Side chains at the interface of a nanobody and a Knr4/Smi1-like protein

The target is a Knr4/Smi1-like domain-containing protein from Kineococcus radiotolerans, possibly a single domain of it. The binder is a nanobody, and both chains are numbered sequentially rather than by an antibody scheme. All structures and effects described here are model predictions, plausible but untested by experiment.

Target sequence: MNRYTTSKLPGGRVDAKRLTSALARLEHHLTTQAPQIARGLRPPIEVETLPANDYRPELPLPEEVRIWFAWHDGMTDDPAFRLPSGYSPLPWKYAVKLTDMLTEPNRPDGLAQPGPSMLTLMNVATSYLMVDCNVSPGTVTPVRHWNTHEMATWPGVFAPSLTETVELWNRLLVRGAYRWDADGDDWAADVPVHLTTYGLTQI

Starting nanobody: QVQLVESGGGLVQSGDSLRLSCTASGRTFRIFFMGWYRQAPGKRRELVADIIRDGITKYADSVKGRFTISRDNTKDTVYLQMNSLKPEDTAVYYCNAEPINDWGDYWGKGTQVTVSS

The site centers on a target helix bearing Y94, K97, L98, D100 and M101. Beside it lie a loop with the acidic D77 and D78 and a patch formed by T126, Y128 and T148. All three of the nanobody's binding loops, CDR1, CDR2 and CDR3, reach this surface. Each trial makes substitutions in the nanobody and is compared with the working design, the best one up to that point, which is initially the starting sequence.

Trial 1, F29S/D54N, is predicted to be harmful. F29 in CDR1 only grazes target D77 and D78, whereas D54 in CDR2 rests against T126 and hydrogen-bonds to Y128 and T148. Asparagine keeps aspartate's shape but loses its charge and turns an acceptor into a donor. The variant cannot be placed reliably on the target, and this trial cannot separate the two substitutions.

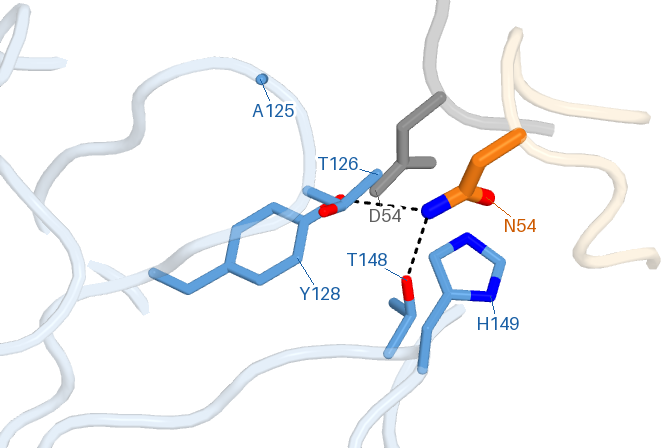
D54N near target T126, Y128 and T148, with the old side chain gray, the new one orange and target residues blue. Only one of the repeated predictions is pictured each time, with dashes for its possible hydrogen bonds; the discussion ignores those that don't recur across predictions.

In trial 2, D54V alone is predicted to be harmful. Valine has no polar atoms to offer the hydroxyls of target Y128 and T148. The binding position becomes uncertain, suggesting that those hydrogen bonds help anchor CDR2.

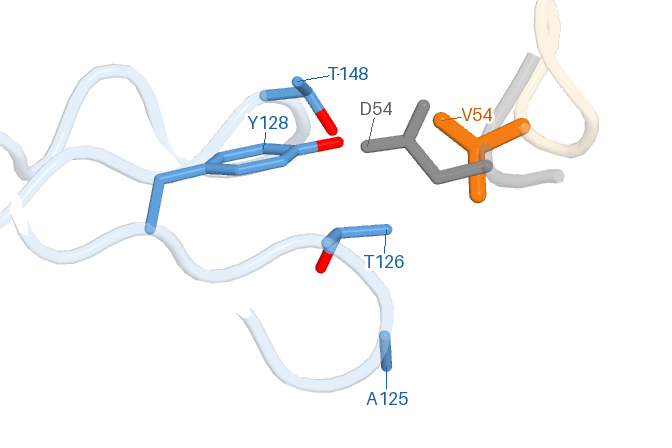
D54V beside target A125, T126, Y128 and T148.

Trial 3 combines I56N/N101W and is predicted to be harmful. I56 in CDR2 lies against target M101, L102, R107 and T148, while the binder's N101 in CDR3 skims R42 and Y94. No dependable complex emerges. Either a polar amide on a largely greasy patch or a bulky ring in CDR3 could be responsible.

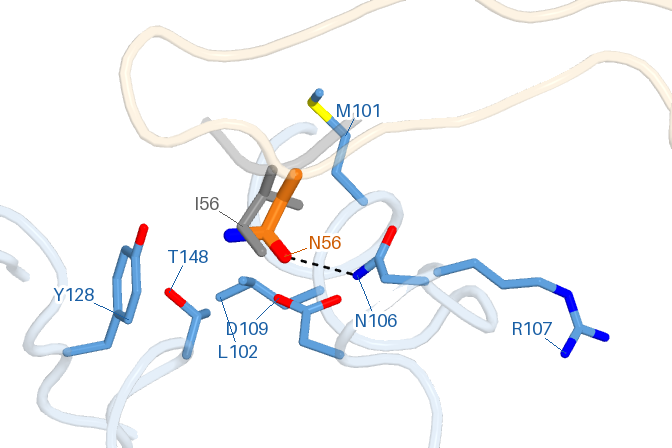
I56N among target M101, L102, R107 and T148.

F33M, in trial 4, is predicted to be harmful. F33 in CDR1 covers target Y94, K97, L98 and M101, the middle of the helix face. Methionine is hydrophobic too, but thin and flexible, and with it the model finds no clear binding position.

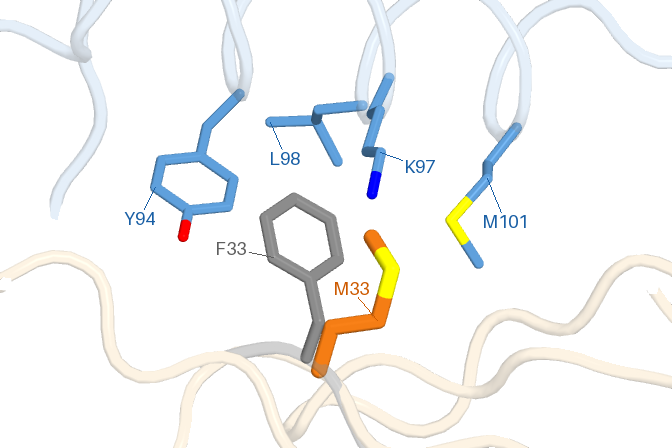
F33M facing target Y94, K97, L98 and M101.

Trial 5 tries F33I, which is also predicted to be harmful and leaves the placement unresolved. Since neither a flexible nor a branched hydrophobic residue replaces phenylalanine, the helix probably calls for the broad, flat ring itself.

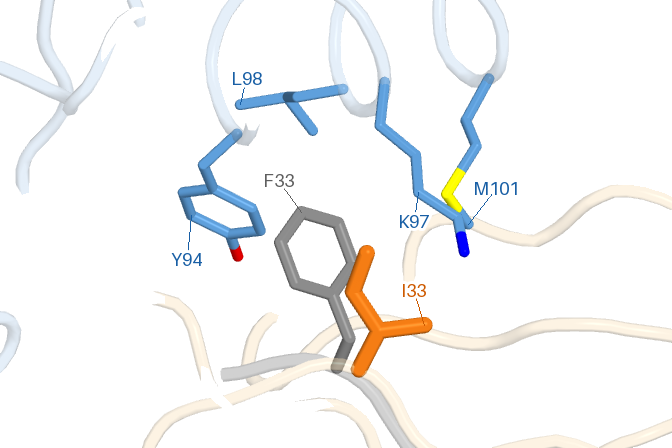
F33I facing target Y94, K97, L98 and M101.

For N101T, in trial 6, the predicted effect is harmful. Threonine is still polar, but is shorter and branches next to the backbone. The complex becomes uncertain, a result that asparagine's faint contact with target R42 and Y94 does not explain.

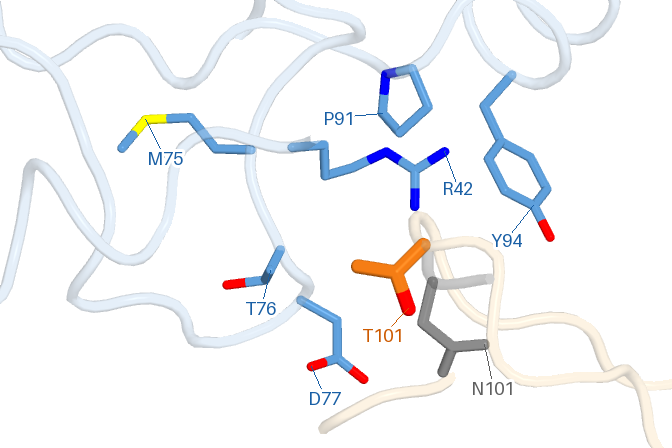
N101T near target R42, T76, D77 and Y94.

Trial 7, N101M/D102S, is predicted to be harmful. It removes the same amide along with the neighboring aspartate, which touches target R42 and forms a salt bridge with it. Serine cannot supply that charge. There is no trustworthy new arrangement to inspect, and either change could contribute.

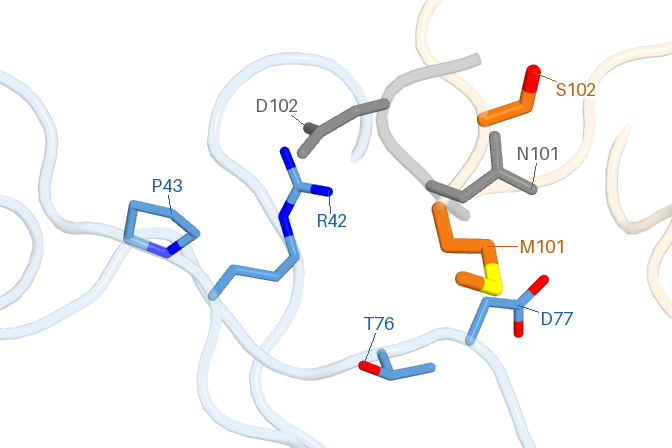
N101M/D102S near target R42, P43, T76 and D77.

In trial 8, D54I is predicted to be harmful, again with no settled position on the target. Extra hydrophobic bulk evidently does not make up for the bonds to target Y128 and T148. Together with the valine and asparagine variants, this points to a preference for a carboxylate.

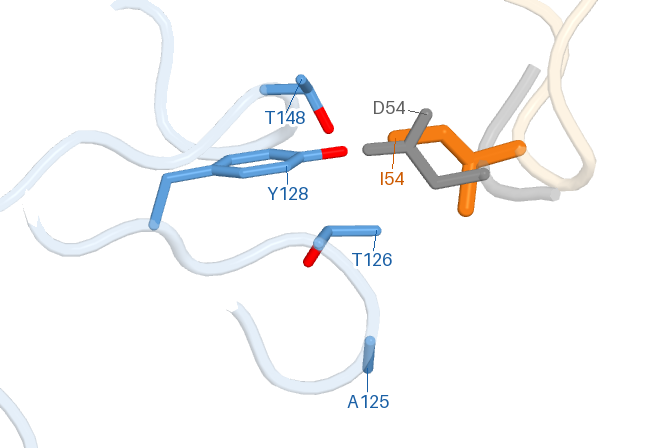
D54I beside target A125, T126, Y128 and T148.

I51W, in trial 9, is predicted to be harmful. I51 has only marginal contact with target M101, yet the variant has no well-defined binding geometry. This position usually points into a nanobody's core, so tryptophan may distort the base of CDR2.

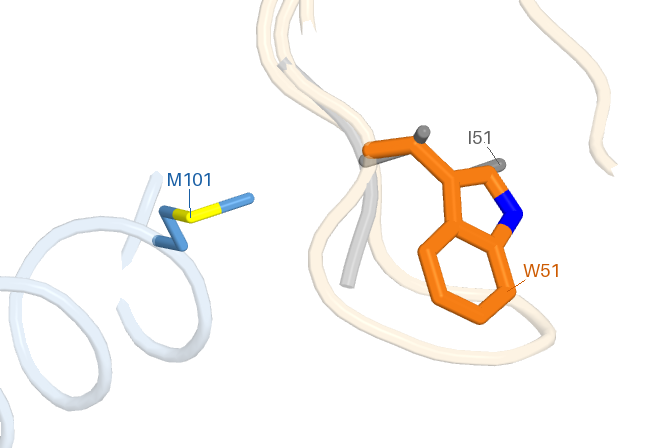
I51W near target M101, with the variant overlaid on the earlier design's pose.

Trial 10, I56V, is predicted to be helpful. Valine, one carbon smaller, keeps the contacts with target M101, L102 and R107 and gives up T148. Nearby, the binder's D54 gains a backbone hydrogen bond to H149, and its T57 bonds to D109 through both backbone and side chain. Trimming the residue while keeping it hydrophobic may let CDR2 settle closer. I56V enters the working design.

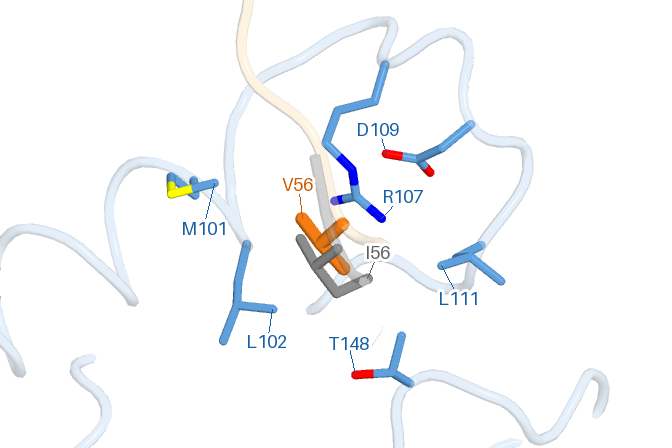
I56V among target M101, L102, R107, D109 and T148.

In trial 11, W103V/D105E is predicted to be helpful. Neither original CDR3 residue holds a lasting contact with the target, and V103 makes none either. E105, longer than aspartate by a methylene, forms a salt bridge with target K93, while the binder's E98 gains a hydrogen bond to Y94. The added reach is an attractive explanation, but removing tryptophan may also free the loop. Both substitutions are carried forward.

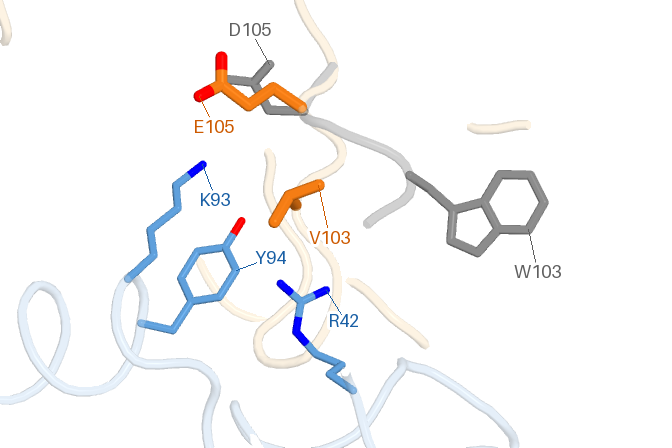
W103V/D105E near target R42, K93 and Y94, with the old binder overlaid on the new pose.

Trial 12, N101E, is predicted to be very harmful. In the working design, N101 now nestles against target T76 and D77, shares a main-chain hydrogen bond with D77, and bonds to the backbone of P89. Glutamate cannot donate a side-chain hydrogen bond and would bring negative charge toward an acidic loop. The variant cannot be positioned with confidence. A need for asparagine's particular length and amide would also fit the threonine, methionine and tryptophan variants.

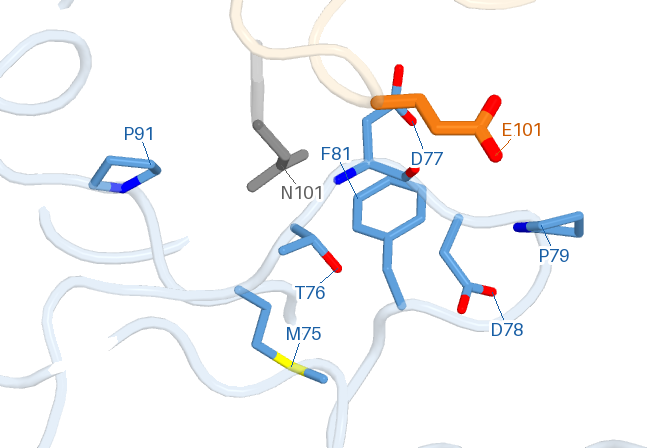
N101E near target M75, T76, D77 and D78, with the variant overlaid on the earlier design's pose.

F29S by itself, in trial 13, is predicted to be harmless, with about the same result as the working design. Neither residue engages the target consistently, although the binder's I52 loses contact with L98. This makes D54N the likelier cause in trial 1, with the caution that the background has since changed. F29 is retained.

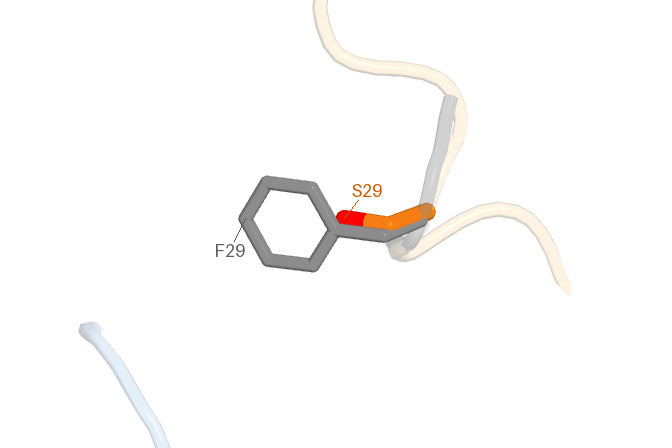
F29S, with no target residue near enough to be drawn.

Trial 14 makes G55S, and the predicted effect is strongly harmful. Glycine and serine both just brush target D109 and L111, so the contacts do not account for it. Glycine permits backbone angles that other residues resist, and the CDR2 turn may need that freedom. G55 stays.

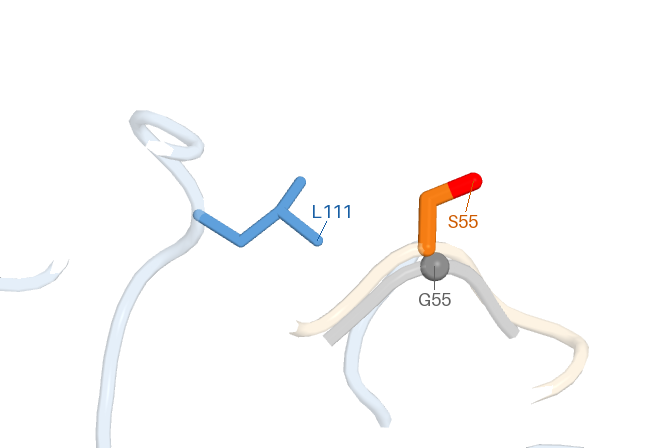
G55S beside target L111.

In trial 15, K58R/V103I is predicted to be harmless, bringing no clear gain. K58 forms salt bridges with target D100 and E104. Arginine keeps the contact with M101 but loses those bridges and sits near the positive K97, whose own bridge to the binder's D50 disappears. Meanwhile, I103 touches R42, K93 and Y94, where valine had no stable contact, and the binder's P99 meets D77. Losses and gains may cancel, and neither substitution is kept.

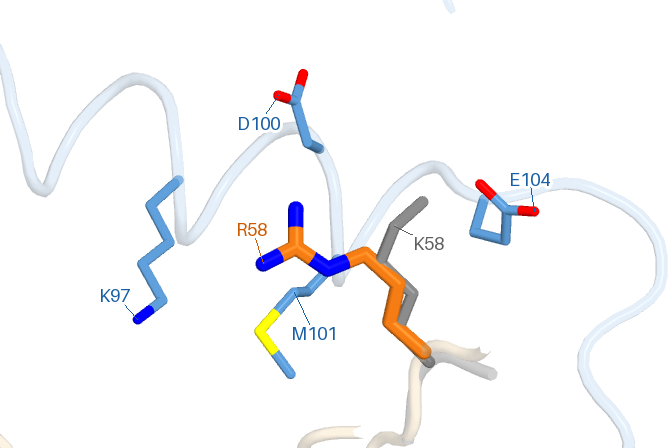
K58R near target K97, D100, M101 and E104.

G104I, in trial 16, is predicted to be helpful. Glycine scarcely reaches target Y94, whereas I104 hydrogen-bonds to it through the backbone. The binder's V103 now leans on P91 and Y94, and its D102 bonds to the backbone of D77, although I100 loses contact with N123. Because the gains come from the main chain and neighboring residues, isoleucine probably acts by shaping or stiffening CDR3. It joins the working design.

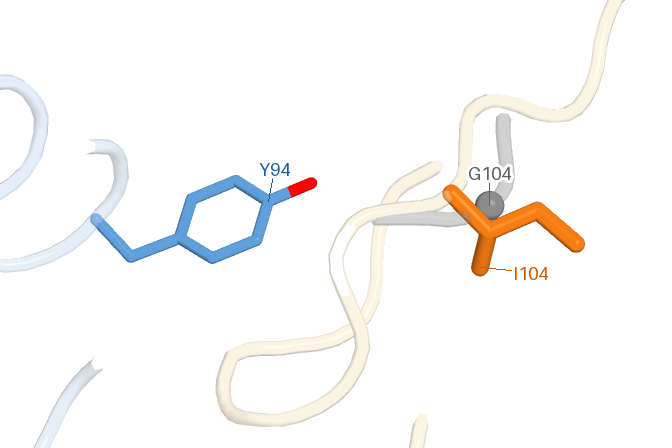
G104I beside target Y94.

The best design overall carries I56V/W103V/G104I/D105E. It is predicted to be far better than the start, and its interface is modelled with confidence.

Final nanobody: QVQLVESGGGLVQSGDSLRLSCTASGRTFRIFFMGWYRQAPGKRRELVADIIRDGVTKYADSVKGRFTISRDNTKDTVYLQMNSLKPEDTAVYYCNAEPINDVIEYWGKGTQVTVSS

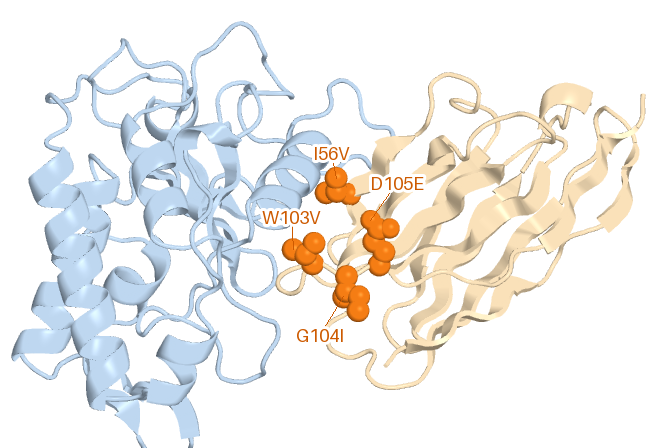
The final complex, with the target pale blue, the binder pale orange and side chains that differ from the start shown as orange spheres.

The predictions favor a binder that covers the target helix with hydrophobic side chains and matches the charges around it. Binder F33 supplies an aromatic ring over Y94, K97, L98 and M101, supported by F32 and I52, while a small hydrophobic V56 suits M101, L102 and R107. The binder's acidic D50, E98 and E105 answer target K93 and K97. Its basic K58 pairs with D100 and E104, K64 with E104, and R30 with D77.

At the edges, the predictions favor aspartate at binder position 54 for target Y128 and T148, and asparagine at 101 for the backbone of M75 and P89. Glycine suits position 55, but isoleucine does better at 104, where V103 and I104 bring CDR3 against Y94. The changes to avoid are swapping the ring at 33 for an aliphatic chain, removing the carboxylate at 54, crowding 51 with tryptophan, adding a side chain at 55, and replacing the amide at 101, especially with an acid.